Interviewer: The target is a Lactobacillus 3-dehydroquinate dehydratase, or possibly one domain of it: MNCEVRKITFDDGQVRDAFVNKQKSAAEILDYTAKLANSKHMMEWRLDCFENATQMNHVIELANEINENFPDLYLMITFRSQKNGGHTELDSEDAYLNLVKILIEFQLSDAVDIELNHTSDRVEDLIACAHRQNMHVSQSEF

The starting binder is a nanobody: EVQLVESGGGLVQAGGSLRLSCVASGITLKDNVNAWYRQPPGNERDWVATIADEVTAYADSVKGRFTVSRDNAKNTLYLQMNSLEPEDTATYYCWDYNNNIWGQGTLVTVSS

The two are predicted to dock like this:
């Protein structure tokens, strides 16, 4: 199986190699995660590829299942917006920002990706919120 | 027609308690993600607490003192606030993530 790996640079300067999980169904996401569980790499979960990405209760349930079944896995969640090449269209920029806000509030992952090409004060607030929650941040430019 | 209406704010002495309510109409809160935010006078709106089904999360400043809950039969979100401090003085807003709808707010004033 050919595994996509990305080098992730966090805004504190830390660098990690990540296996990229772009699976569609919850079962496929968990199966792919299980195949990577013994890796020393982190996992980037491309949430925009998840078939229930806009159903936040399903997102929270799956994130909790990943964290419970793979407690040693370093997890980053990325929702790549459609304007930046993602696979799920949201109704607005506000919908993207609110989705990321919920990911941070529930501390669903060790790290989160935040796209910089949105309203700057809203982006700054998300970054500050993530840092207060002790999450690492990947700041993505486009 | 869609509305969130907060109530239960008021003046309370430090150390006291208040229970805020947020009644939804035109939407059903069951299965939604709901949150409380607050805006202190002259400051930005800050996150307080979020609830999704049985899962809750709290800002560090309110952990152990505030409890968010939801009564789906009454379509109502609650915030129980205990051990109130003057720093808790703010207008409190409820939010429905799924519809991106905010309430109009209820003022809480905590006197020393």
């Amino acid at each position: 199986m050919n595994c996509e790996v990305r080098k992730i640079t966090f805004d504190d300067g830390q660098v990690r190699d990540a296996f990229v999980n772009k699976q569609k169904s919850a079962a496929e996401i968990l199966d792919y995660t299980a195949k990577l569980a013994n890796s020393k790499h982190m996992m980037e979960w491309r949430l925009d590829c998840f078939e229930n990405a806009t159903q936040m209760n399903h997102v929270i349930e799956l994130a909790n299942e990943i964290n419970e079944n793979f407690p040693d896995l370093y997890l980053m969640i990325t929702f790549r917006s459609q304007k930046n090449g993602g696979h799920t269209e949201l109704d607005s920029e506000d919908a993207y920002l609110n989705l990321v806000k919920i990911l941070i509030e529930f501390q669903l992952s060790d790290a989160v990706d935040i796209e910089l090409n949105h309203t700057s004060d809203r982006v700054e607030d998300l970054i500050a919120c993530a840092h207060r929650q002790n999450m690492h941040v990947s700041q993505s430019e486009f | 027609e869609v509305q969130l209406v907060e109530s239960g704010g008021g003046l309370v002495q430090a150390g006291g308690s208040l229970r805020l309510s947020c009644v939804a109409s035109g939407i059903t809160l069951k299965d939604n993600v709901n949150a409380w935010y607050r805006q202190p006078p002259g400051n930005e709106r800050d996150w307080v607490a979020t609830i999704a089904d049985e899962v809750t999360a709290y800002a560090d400043s309110v952990k152990g003192r505030f409890t968010v809950s939801r009564d789906n039969a009454k379509n109502t979100l609650y915030l129980q606030m205990n051990s109130l401090e003057p720093e808790d003085t703010a207008t409190y807003y409820c939010w429905d993530y799924n519809n991106n709808i905010w309430g109009q707010g209820t003022l809480v004033t905590v006197s020393s």

Where does it sit?

Designer: On a mostly helical surface that includes the target's M56, N57, N98, I102, E105 and F106. Numbering is sequential along each chain, not an antibody scheme. All structures and binding changes here are computed, not measured.

Interviewer: The first step makes T56G and Y97F in the nanobody. T56, in CDR2, grazes the target's F106; Y97, in CDR3, rests against its M56, N98, L99 and I102. Is that an improvement?

Designer: No, a large predicted regression, with no reliable pose. Losing tyrosine's hydroxyl or loosening the backbone with glycine could be responsible.

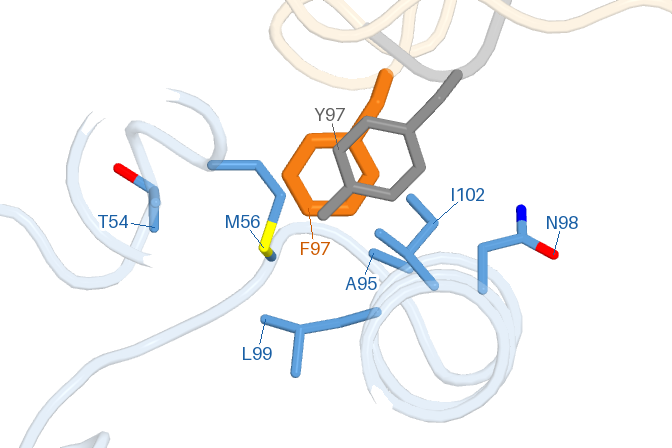
Y97F near target M56, N98, L99 and I102, with the old side chain gray, the new one orange and target residues blue. These views use one predicted model apiece and draw its polar contacts as dashes; the text follows the consensus of the predictions, so the two can differ.

Interviewer: Next come D53S and T56N in CDR2, where the old residues brush the target's N57 and F106, respectively. Is binding diminished?

Designer: No, predicted binding is about the same, and the baseline stays. S53 gains a hydrogen bond to target N57, while N56 remains peripheral. An exposed bond may add little, since water offers the same.

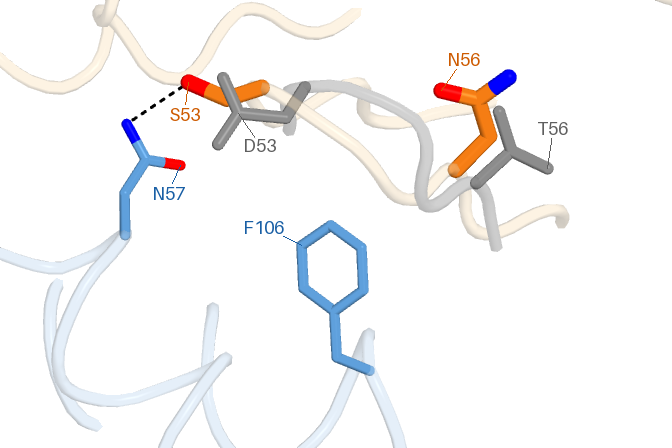
D53S and T56N beside target N57 and F106.

Interviewer: Take T50W with Y97I. T50, in CDR2, hydrogen-bonds to target E105 and lies against F106; Y97 covers the patch around target I102. Stronger binder, weaker binder or no change?

Designer: Much weaker, by prediction, and without a dependable pose. Tryptophan may crowd threonine's place, and isoleucine lacks tyrosine's broad ring.

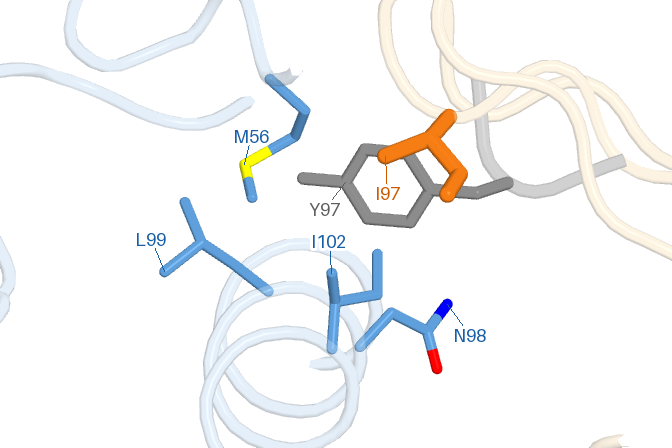
Y97I with target M56, N98, L99 and I102.

Interviewer: D31G changes a CDR1 residue with a backbone hydrogen bond to target N57, and Y97W enlarges the ring on that patch. Would the pair bind any differently from the baseline?

Designer: Yes, far more weakly in the model, which cannot place it with confidence. The bigger ring may not fit, or glycine may unsettle CDR1.

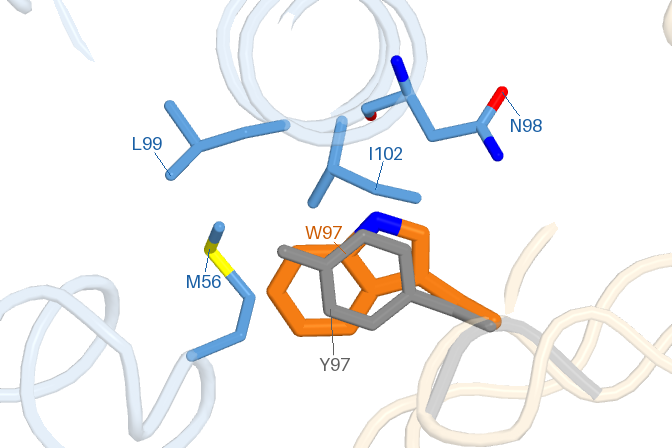
Y97W, laid onto the earlier design's pose, with target M56, N98, L99 and I102.

Interviewer: If we pair T50W with Y97V, changing the contacts with target E105, F106 and the I102 patch, do we lose affinity?

Designer: Yes, predicted affinity falls steeply, with no trustworthy pose. Valine probably covers too little, though T50W could be damaging on its own.

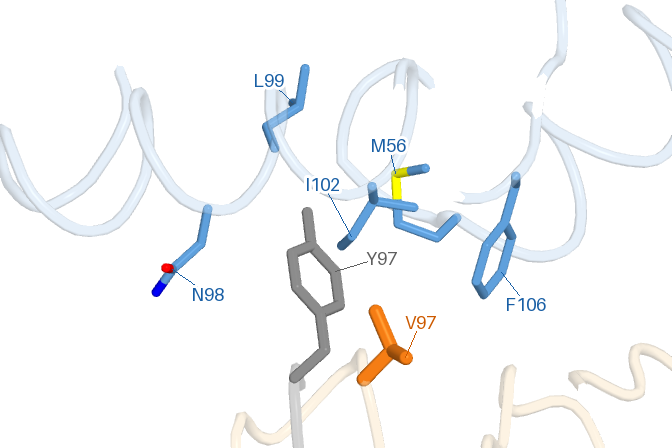
Y97V with target M56, N98, L99, I102 and F106.

Interviewer: Now N32R and V55R. N32, in CDR1, skims target N57, and V55, in CDR2, leans on F106. Is this an improvement?

Designer: Yes, a predicted improvement, and both enter the baseline. R32 has no steady target contact, while R55 lies against target N64. Arginine's reach toward that polar residue is a plausible reason, though neither substitution is isolated.

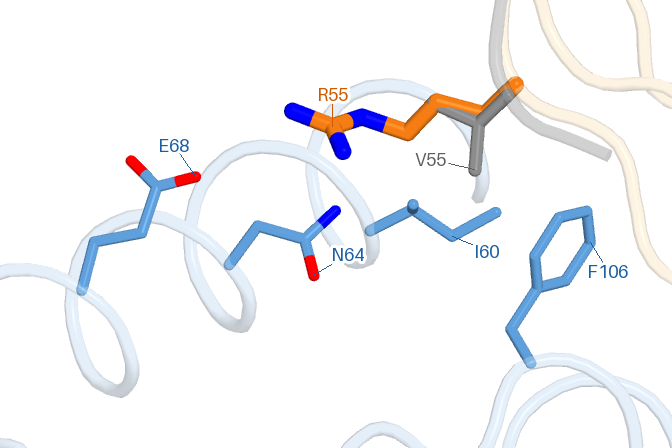
V55R with target I60, N64, E68 and F106.

Interviewer: T56Q lengthens the residue grazing target F106, and Y97A removes the ring from the I102 patch. Is binding diminished?

Designer: Yes, greatly, the prediction says, and the pose is uncertain. I suspect alanine, whose methyl group cannot span four target residues.

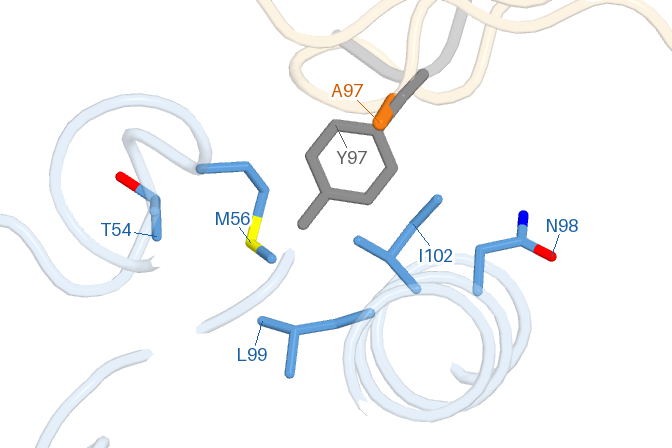
Y97A with target M56, N98, L99 and I102.

Interviewer: A57V enlarges a CDR2 residue touching target F106, while Y97F alters the ring on the I102 patch. Stronger, weaker or unchanged?

Designer: Predicted to be much weaker, with no convincing pose. Y97F has now fared badly with different partners, suggesting the hydroxyl matters, although tyrosine's contacts don't show why. Valine might also crowd F106.

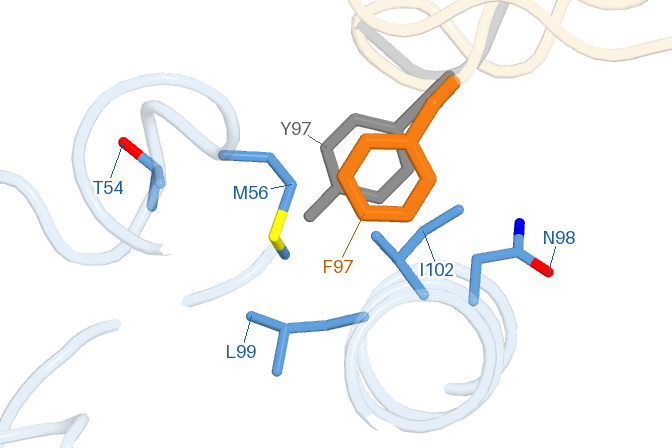
Y97F, laid onto the earlier design's pose, with target M56, N98, L99 and I102.

Interviewer: Consider D31E and R55P. In this baseline D31 only brushes target N57, and R55 rests on N64. Would binding differ?

Designer: Yes, it is predicted to be weaker, so the baseline stands. E31 makes a backbone hydrogen bond to target N57. P55 meets F106 instead of N64, and the nanobody's A52 loses its F106 contact. Proline may cost both reach and loop shape.

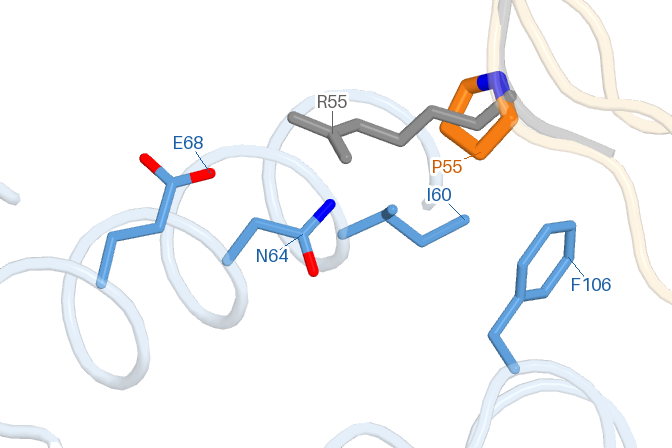
R55P with target I60, N64, E68 and F106.

Interviewer: V33, in CDR1, touches target M56, and N100, in CDR3, hydrogen-bonds to N98. With V33L and N100P, do we lose affinity?

Designer: Yes, the expected loss is large, and no pose is credible. Proline lacks asparagine's bonding groups and constrains the loop; leucine's shape could also fit poorly.

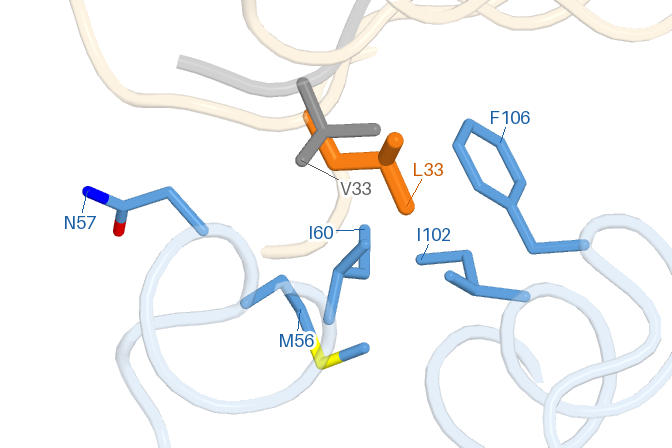
V33L with target M56, N57, I60, I102 and F106.

Interviewer: What about V33I and T56S, changing the residues that touch target M56 and graze F106, respectively? An improvement?

Designer: Yes, the model favors it, and both carry forward. I33 reaches target I102 as well as M56, while S56 stays marginal. Isoleucine keeps valine's branching near the backbone and adds a carbon, probably filling hydrophobic space.

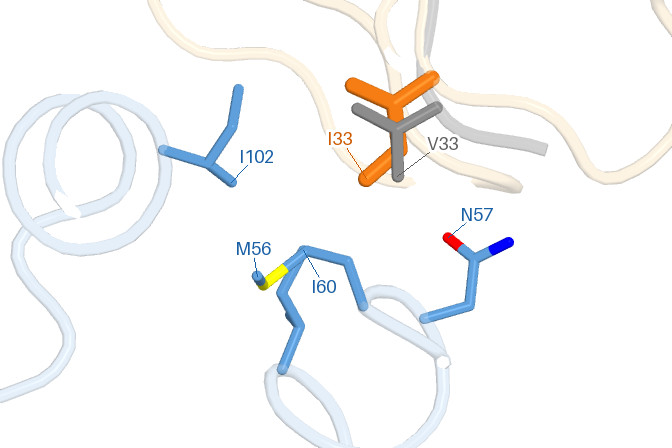
V33I with target M56, N57, I60 and I102.

Interviewer: Then T50G and D53Q. T50 bonds to target E105 and contacts F106; D53 now rests against N57. Is binding diminished?

Designer: Yes, sharply, in the prediction. G50 loses the E105 bond and hardly reaches F106, while Q53 keeps the N57 contact. The nanobody's W47 also loses its E105 bond, and W95 its N98 contact. New contacts from I33 to target F106 and N100 to target D94 don't compensate. T50 likely helps organize the bonding around E105.

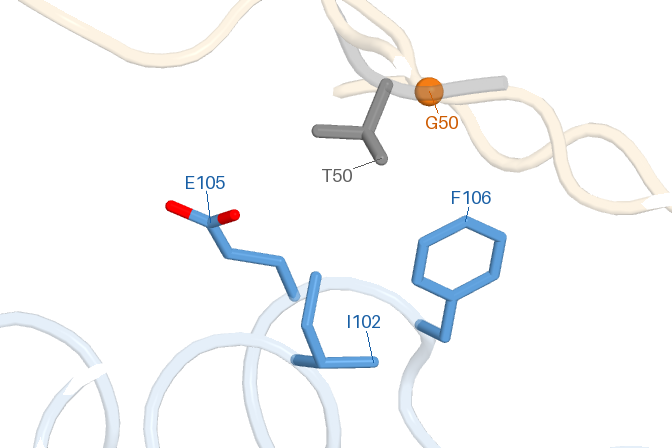
T50G with target I102, E105 and F106.

Interviewer: R55M and Y97M put methionines where the nanobody meets target N64 and the I102 patch. Stronger, weaker or unchanged?

Designer: Far weaker, as modelled, with no settled pose. Flexible methionine may be a poor replacement for both tyrosine's flat ring and arginine's polar tip.

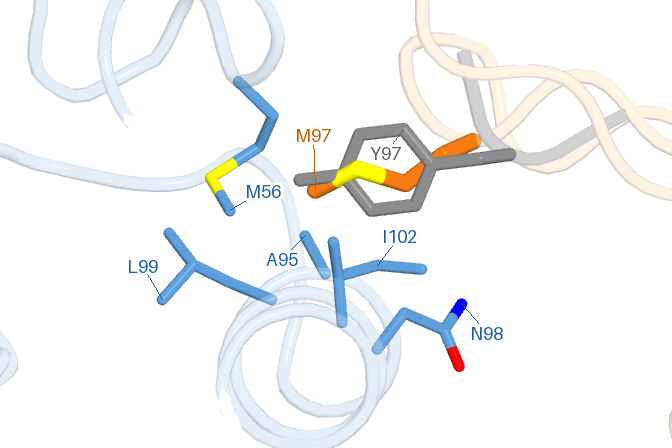
Y97M with target M56, N98, L99 and I102.

Interviewer: Now A52N and N100D. A52, in CDR2, touches target F106, and N100 bonds to N98. Would this bind differently?

Designer: Yes, more strongly by prediction, and both join the baseline. N52 keeps the F106 contact and adds a hydrogen bond to target N57, though the nanobody's D53 stops resting there. R55 now lies against F106 and bonds to its backbone. D100 keeps the N98 bond but sits near the like-charged target D94, so I suspect the gain comes from CDR2.

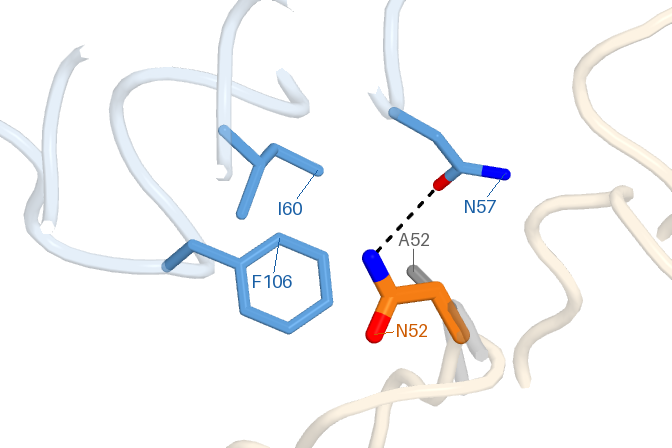
A52N with target N57, I60 and F106.

Interviewer: I33 now contacts target M56, I60 and I102, while N52 bonds to N57 and touches F106. If we make I33R and N52V, do we lose affinity?

Designer: Yes, predicted affinity drops heavily, and no pose is reliable. Arginine would bring charge into a hydrophobic cluster, and valine's side chain cannot hydrogen-bond. Either could explain it.

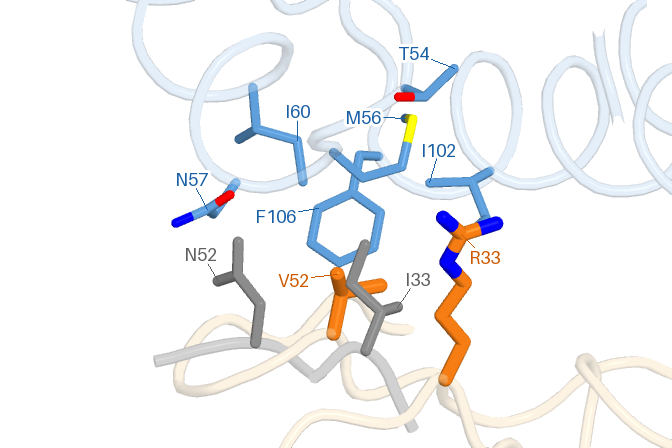
I33R and N52V with target M56, N57, I60, I102 and F106.

Interviewer: Which design is best overall?

Designer: The one carrying N32R, V33I, A52N, V55R, T56S and N100D. It has a confident modelled interface and is predicted to bind far better than the start: EVQLVESGGGLVQAGGSLRLSCVASGITLKDRINAWYRQPPGNERDWVATINDERSAYADSVKGRFTVSRDNAKNTLYLQMNSLEPEDTATYYCWDYNNDIWGQGTLVTVSS

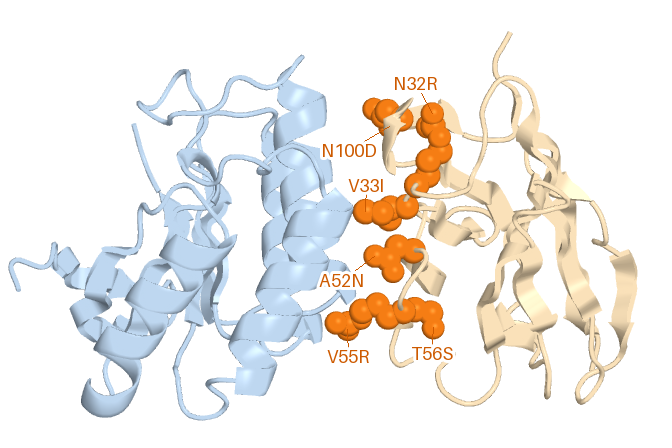
The final complex, target pale blue and binder pale orange, with side chains that differ from the start as orange spheres.

Interviewer: So what does this target want from a binder?

Designer: The predictions favor close packing on its hydrophobic residues, with hydrogen bonds alongside. Nanobody Y97 covers target M56, N98, L99 and I102, with W95 beside it and I33 against M56, I60 and I102. Every variant replacing Y97 fares far worse, though each carries a second substitution.

The target's E105 takes hydrogen bonds from T50 and the framework's Y37 and W47. Around its F106, the favored arrangement is small A57, N52 bonding to target N57, and long, polar R55 bonding to target N64 and the F106 backbone. Position 100 suits a side chain that can bond to target N98, while nanobody position 56 seems to accept several small polar residues.

The paired results argue against replacing Y97, putting glycine or tryptophan at 50, leucine or arginine at 33, valine at 52, or proline at 55 or 100.